Supplementary note: mutations in a three-helix minibinder against a Streptomyces acyl carrier protein

Target, acyl carrier protein from Streptomyces (possibly one domain of it): MSADMFTIDILRRILLEGAGADDEAAITGDISQMSFEELGYDSLAALETGARIGREYGLELEDSTILDTDTLGELVTSVNQQIQALRTV
Binder, starting design of 66 residues: PSEEVREEIRSMIEEIIRVKREDGGPVTERRIRKEREFRDYLSRRMKAGEVKASEALEIRDEVLAN

This is the structural model for those sequences.
């Protein structure tokens, strides 16, 4: 199976397409060390982003995964771990 | 979700909206605290299977539609 990994650039695209960003300029730069909170996303906007990721990758992301990560880089790592776990089954 | 969980979520969303209105433009320590309380509440209820993300998003849409 292709290793089409989830990336920070893909996450940036999803954020730009969705609602909730206070400042589009803030998300065009390096966001890997930023949190949803620092980008101006509330908890529900973050959950909506997570639902979008799950749909695009065929994943059943746990809702708490989105809320428990600190940075967007951590979120990317967590999503990729779940993608790889699905491939070992 | 139970009516209790639904009402608590609605109340927290309304409180955050109220805080934002009262504080005006800048993000305050009070707003950050209320946002974090809501995040912690949602995380606990979702881990317990008592609410789904889709249900919480519906409640937000209902509050904002008023």

Every structure and every change in binding described here came from a computational model that scored predicted interfaces; nothing was measured. Acyl carrier proteins carry acyl chains on a phosphopantetheine arm attached to a conserved serine, here Ser43 of the target. The starting design was modelled beside that serine, over a surface where target leucines (Leu44, Leu47, Leu67) lie among acidic residues (Glu37, Glu48, Asp63, Asp68). Binder helix 1 supplied Ile13, against target Leu44. Helix 2 supplied Phe38 against Leu44, Arg39 against Leu67, Met46 against Leu47 and Asp63, and polar or charged contacts from Arg36 to Glu37 and from Ser43 and Lys47 to Asp68. Helix 3 supplied Ala53, Leu57 and Arg60, the last in a salt bridge with Glu48. Each mutant below was compared with the working design, meaning the best design up to that point.

The first mutant was p.Leu42Lys, in helix 2. It was strongly disfavored by the calculation, and the working design stayed as it was. Leu42 had made light contact with target Ser43, Leu44, Leu47 and Leu67. With Lys42 the model no longer placed the binder reliably, so no new contacts could be read. A likely reason is that a charged side chain is poorly suited to a spot lined by leucines.

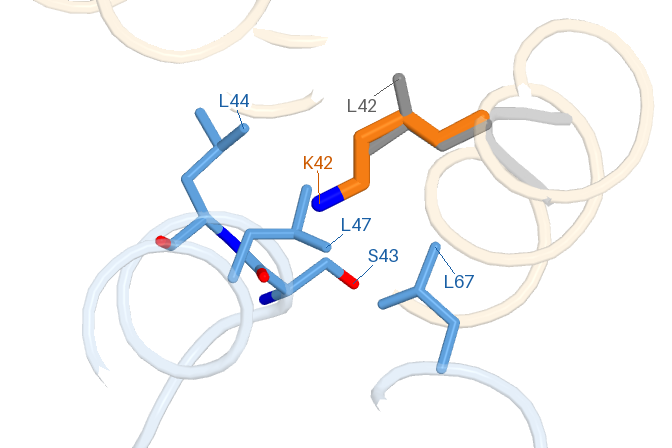
Close-up of p.Leu42Lys, with the old side chain in gray, the new one in orange and target residues Ser43, Leu44, Leu47 and Leu67 in blue. Only one of the repeated predictions is pictured each time, with dashes for its possible hydrogen bonds; the discussion ignores those that don't recur across predictions.

The next mutant was p.Leu42Glu + p.Lys52Tyr, pairing the same helix 2 position with one in the loop before helix 3. Predicted affinity decreased sharply, and the mutant was not kept. Leu42 had the same leucine-rich surroundings as before, while Lys52 had only brushed target Asp63. The predicted placement was again unreliable. A negative charge at position 42 may have been unwelcome among leucines, but the pair did not show what Tyr52 contributed.

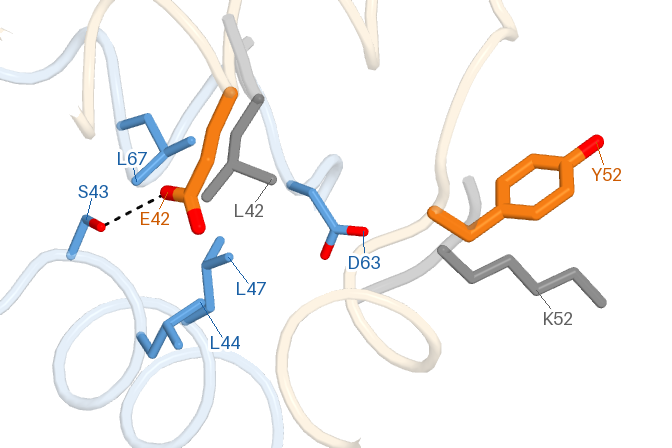
Close-up of p.Leu42Glu + p.Lys52Tyr, with target residues Ser43, Leu44, Leu47, Asp63 and Leu67.

In the mutant p.Lys52Met, the loop position was changed alone. The mutation was predicted to be neutral, and the working design was retained. Met52 lost the light contact with target Asp63 and made no steady one of its own. Elsewhere, the backbone of binder Glu35 gained a hydrogen bond to target Ser43, and Arg36 gained a salt bridge with Asp70. The contact from Lys52 was probably too slight for its loss to matter.

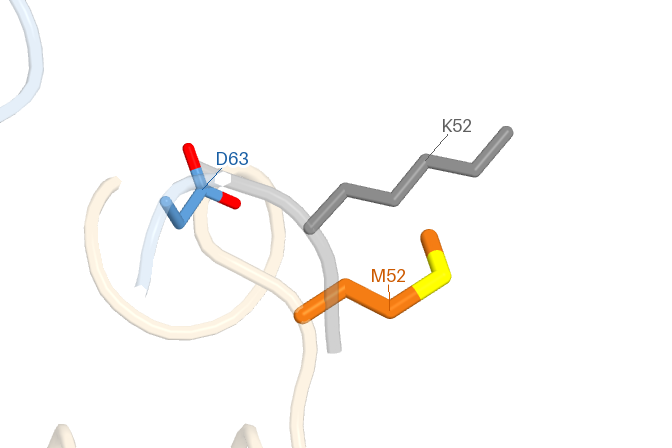
Close-up of p.Lys52Met, with target residue Asp63.

The mutant p.Leu57Phe changed a helix 3 residue that packed against target Leu44 and Glu48. Computed binding went up, and Phe57 was carried into the working design. Phe57 kept both partners. Around it, Ile32 and Glu35 came to rest against Glu38 and Glu37, while Phe38 moved from Leu44 to target Ser43 and Ala53 lost Leu47. The larger aromatic ring probably offered more hydrophobic surface to Leu44.

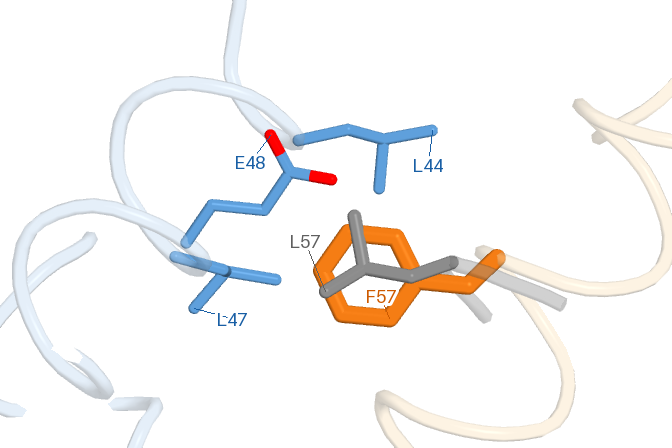
Close-up of p.Leu57Phe, with target residues Leu44, Leu47 and Glu48.

The mutant p.Arg10Ala + p.Met46Leu joined a helix 1 position to one in helix 2. The pair was expected to enhance affinity, and both mutations were carried forward. Residue 10 had no steady target contact before or after. Met46 had lightly touched Leu47, Asp63 and Leu67; Leu46 kept only light contact with the last two. Nearby, binder Leu42 now packed against Leu67. These modest shifts do not explain the gain, and the two mutations were not separated.

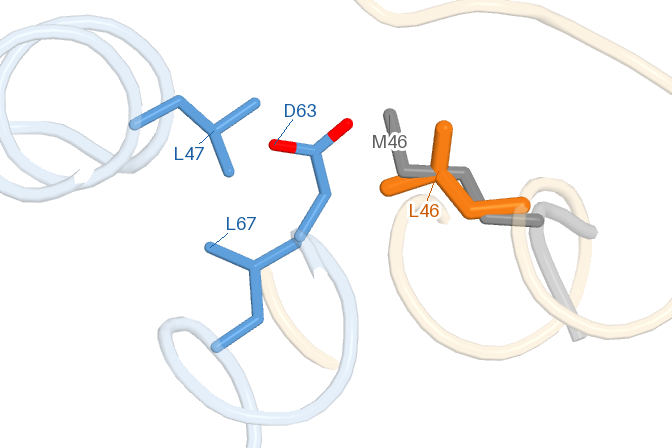
Close-up of p.Met46Leu, with target residues Leu47, Asp63 and Leu67.

The mutant p.Arg31Phe + p.Phe38Leu changed two helix 2 residues. It was predicted to be neutral overall, so neither mutation was kept. The Arg31 side chain had packed against Gly40 and hydrogen-bonded to its backbone; Phe31 instead packed against Glu37, Gly40 and Asp42. Leu38 stayed against target Ser43, as Phe38 had. The side chains of Lys20 and Glu35 gained hydrogen bonds to the backbones of Gly40 and Ser43, and Ile13 regained Leu44, but Arg39 lost its hydrogen bonds to the backbones of Leu67 and Thr69. Gains and losses may have offset each other.

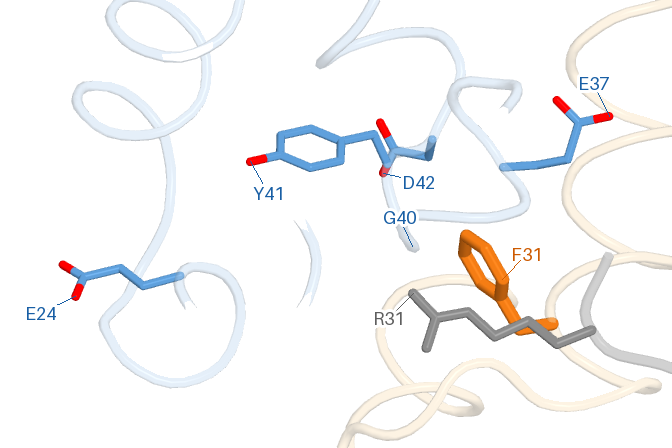
Close-up of p.Arg31Phe, with target residues Glu37, Gly40, Tyr41 and Asp42.

The mutant p.Val27Ala + p.Ser43Tyr altered the loop before helix 2 and binder residue 43 within that helix. Computed binding went down, and the working design was unchanged. Val27 had lightly touched target residues 37 to 40, and Ala27 touched none steadily. Binder Ser43 had packed against Leu67 and hydrogen-bonded to Asp68; Tyr43 packed against both and Ser64, without the hydrogen bond. Phe38 and Leu46 gained leucine contacts, but Arg31, Ile32 and Glu35 lost theirs with Gly40, Glu38 and Glu37. The bulk of tyrosine may have disturbed the fit, although the smaller Ala27 could also have contributed.

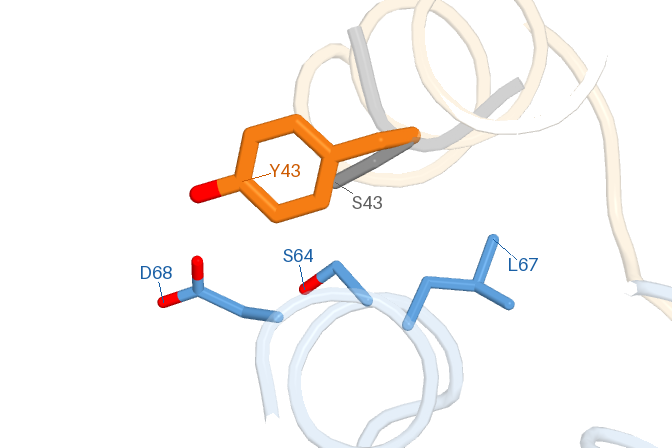
Close-up of p.Ser43Tyr, with target residues Ser64, Leu67 and Asp68.

The mutant p.Leu42Trp returned to the leucine-lined position. The calculation rated it neutral, and Leu42 was retained. Trp42 touched far more than Leu42, which had packed against Leu67 alone: it packed against target Ser43, Leu44, Leu47 and Leu67 and hydrogen-bonded to Ser43. In exchange, Phe38 lost target Ser43 and binder Ser43 lost its hydrogen bond to Asp68. A large, mostly hydrophobic side chain seemed tolerable here, with its new contacts perhaps offset by those losses.

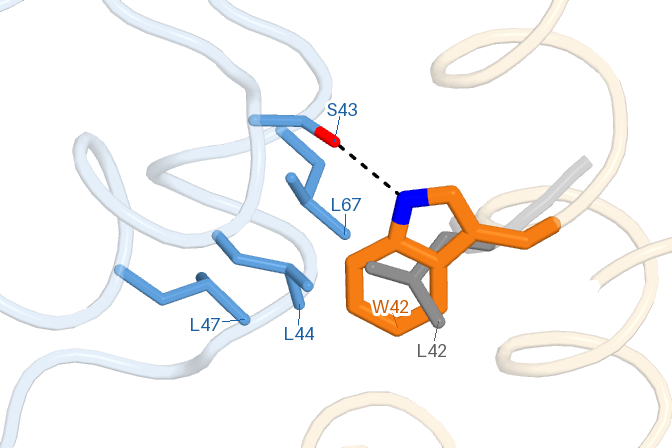
Close-up of p.Leu42Trp, with target residues Ser43, Leu44, Leu47 and Leu67.

The mutant p.Phe38Ala shortened a helix 2 side chain. It was predicted to be deleterious, and Phe38 stayed. Phe38 had packed against target Ser43, whereas Ala38 only grazed it. The small methyl group probably left too little surface to replace the ring.

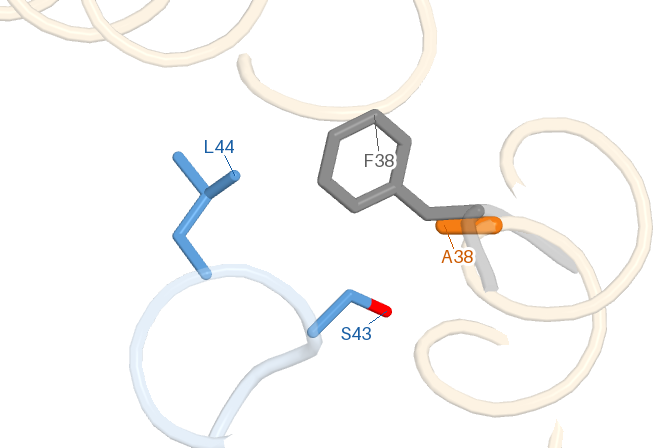
Close-up of p.Phe38Ala, with target residues Ser43 and Leu44.

The mutant p.Leu42Ile + p.Ala56Ile placed isoleucine in helices 2 and 3. The pair was expected to reduce affinity greatly, and it was set aside. Ile42 still packed against Leu67, and Ile56 touched Leu44 and Leu47 only lightly, where Ala56 had lightly touched Leu44. Lys20 gained a salt bridge with Asp42, yet Arg31 lost its hydrogen bond to the Gly40 backbone and Ile32 lost Glu37 and Glu38. The added bulk at position 56 may have pushed other contacts out of place, but the pair does not settle which mutation was responsible.

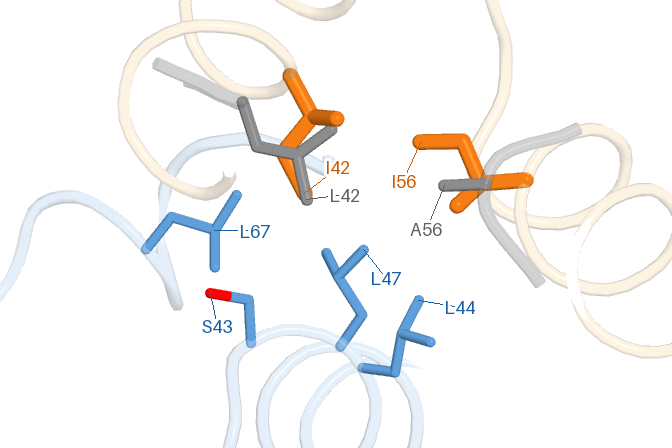
Close-up of p.Leu42Ile + p.Ala56Ile, with target residues Ser43, Leu44, Leu47 and Leu67.

The mutant p.Ile13Asn + p.Ala53Val combined changes in helices 1 and 3. Predicted affinity decreased, and neither mutation was adopted. Ile13 had touched Leu44 lightly, and Asn13 made no steady contact. Val53 packed more firmly than Ala53 against Leu47 and Asp63, and Arg60 gained a salt bridge with Asp42. Polar Asn13 was perhaps a poor neighbor for Leu44, but Val53 cannot be cleared.

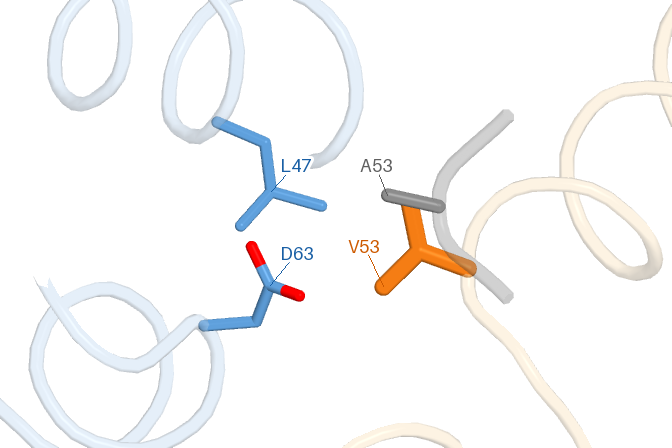
Close-up of p.Ala53Val, with target residues Leu47 and Asp63.

The mutant p.Arg39Asn + p.Ala56Val again touched helices 2 and 3. The calculation disfavored it strongly, and the working design stood. Arg39 had formed salt bridges with Glu37 and Asp70, hydrogen-bonded to the backbones of Leu67 and Thr69, and packed against Leu67. Asn39 kept only the Leu67 contacts, adding a hydrogen bond to target Ser43. Val56 packed against Leu44, and Arg31 and Ile32 lost the same contacts as in the Ile42 and Ile56 pair. Loss of the positive charge beside acidic residues is a plausible cause, though Val56 may share it.

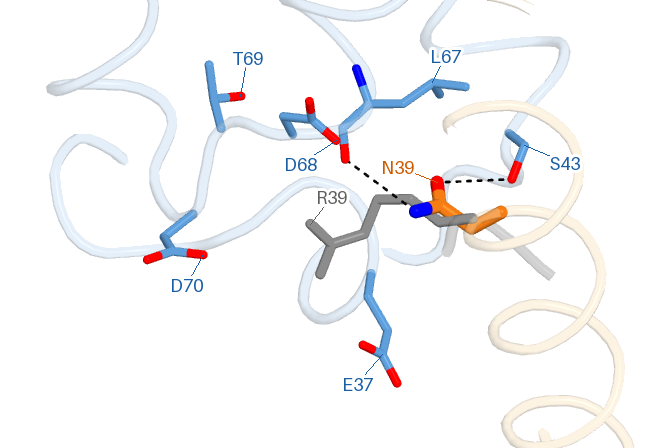
Close-up of p.Arg39Asn, with target residues Glu37, Ser43, Leu67, Thr69 and Asp70.

The mutant p.Arg31Phe + p.Lys47Ala kept Phe38 in place. The pair was predicted to be beneficial, and both mutations entered the working design. Phe31 packed against Glu37 and Gly40, replacing the contacts of Arg31 with Gly40. Ala47 gave up packing against Ser64 and a salt bridge with Asp68. The side chains of Lys20 and Glu35 gained hydrogen bonds to the backbones of Gly40 and Ser43, and Val27 packed against Glu38. The new contacts around Phe31 may have outweighed the lost salt bridge, but the shares of the two mutations are unknown.

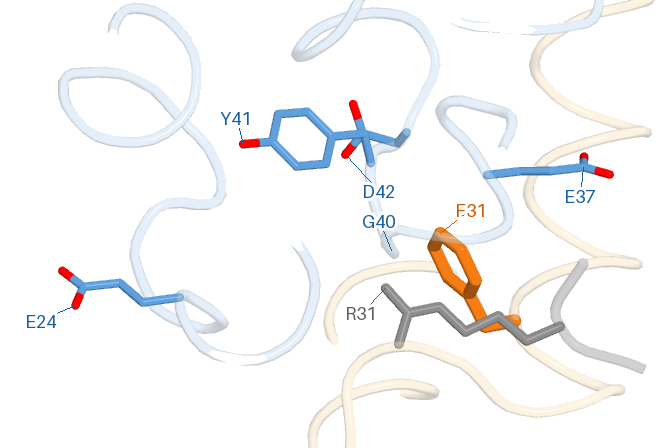
Close-up of p.Arg31Phe, with target residues Glu37, Gly40, Tyr41 and Asp42.

The mutant p.Leu42Glu tested glutamate at this position alone. Computed binding fell steeply, and Leu42 was kept. Leu42 had by now packed against Leu44; with Glu42 the model again gave no dependable placement. As with Lys42, a charge among leucines is the likely problem.

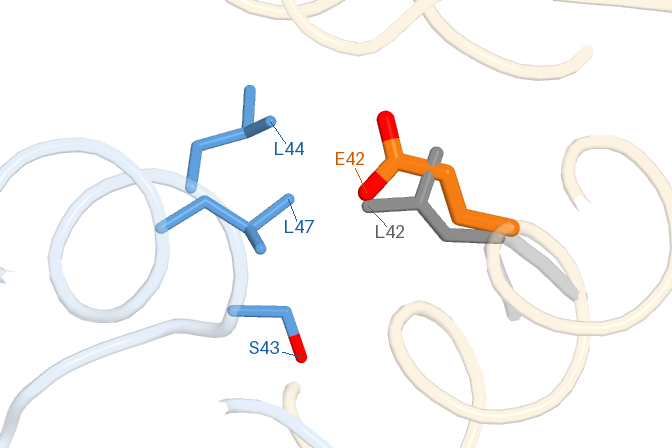
Close-up of p.Leu42Glu, with target residues Ser43, Leu44 and Leu47.

The mutant p.Phe31His exchanged one aromatic ring for another. It was predicted to be strongly deleterious, and Phe31 remained. His31 held no steady contact, losing Glu37 and Gly40, and the hydrogen bonds from Lys20 and Glu35 to the target backbone disappeared as well. The smaller, more polar ring probably could not replace the hydrophobic packing of phenylalanine.

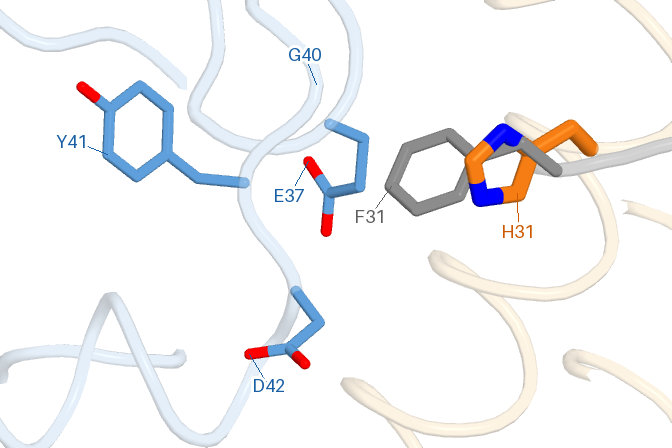
Close-up of p.Phe31His, with target residues Glu37, Gly40, Tyr41 and Asp42.

The mutant p.Phe31Trp + p.Glu35Met changed two neighbors on helix 2. The pair was expected to reduce affinity severely, and the working design did not change. Trp31 kept Gly40 but lost Glu37. Glu35 had packed against Asp42 and target Ser43 and hydrogen-bonded to that serine; Met35 packed against Glu37 and Asp42 instead. Lys20 lost its hydrogen bond to Gly40, and Arg36 its salt bridge with Glu37. Methionine cannot replace the hydrogen bonds of a carboxylate, which may explain part of the drop, but Trp31 was not tested alone.

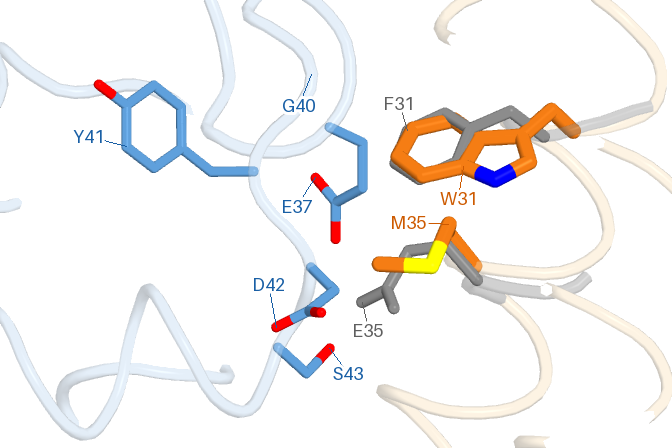
Close-up of p.Phe31Trp + p.Glu35Met, with target residues Glu37, Gly40, Tyr41, Asp42 and Ser43.

The best design overall therefore carried p.Arg10Ala + p.Arg31Phe + p.Met46Leu + p.Lys47Ala + p.Leu57Phe, and its predicted affinity was far above that of the starting design.

Best design: PSEEVREEIASMIEEIIRVKREDGGPVTERFIRKEREFRDYLSRRLAAGEVKASEAFEIRDEVLAN

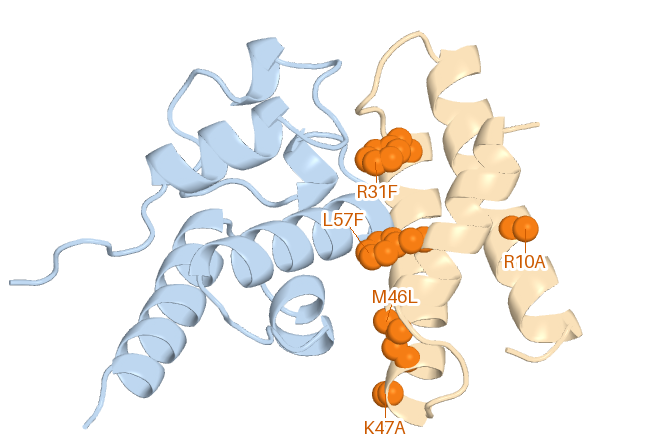
The whole final complex, with the target in pale blue, the binder in pale orange and the side chains that differ from the starting design as orange spheres.

Taken together, the predictions favored a hydrophobic core bordered by well-placed polar and positive groups. Around target Leu44, they favored phenylalanine at binder position 57 and a hydrophobic residue at 42, where leucine and tryptophan scored alike and either charge was strongly disfavored. Isoleucine at 42 remained doubtful, having been tried only alongside Ile56. Position 38 needed more than alanine; leucine appeared only in a neutral pair. Beside Glu37 and Gly40, phenylalanine at 31 was favored over histidine, while tryptophan was seen only with Met35. Near target Ser43, glutamate at 35 supplied hydrogen bonds that methionine could not. Arginine at 39 suited the acidic surroundings, as Arg36 and Arg60 appeared to with Glu37 and Glu48, though those two were never varied. Not every charge was needed, since Lys47 was removed within a favorable pair. The predictions advised against charges at position 42 and urged caution with larger side chains at 56, where both the isoleucine and valine pairs fared very poorly.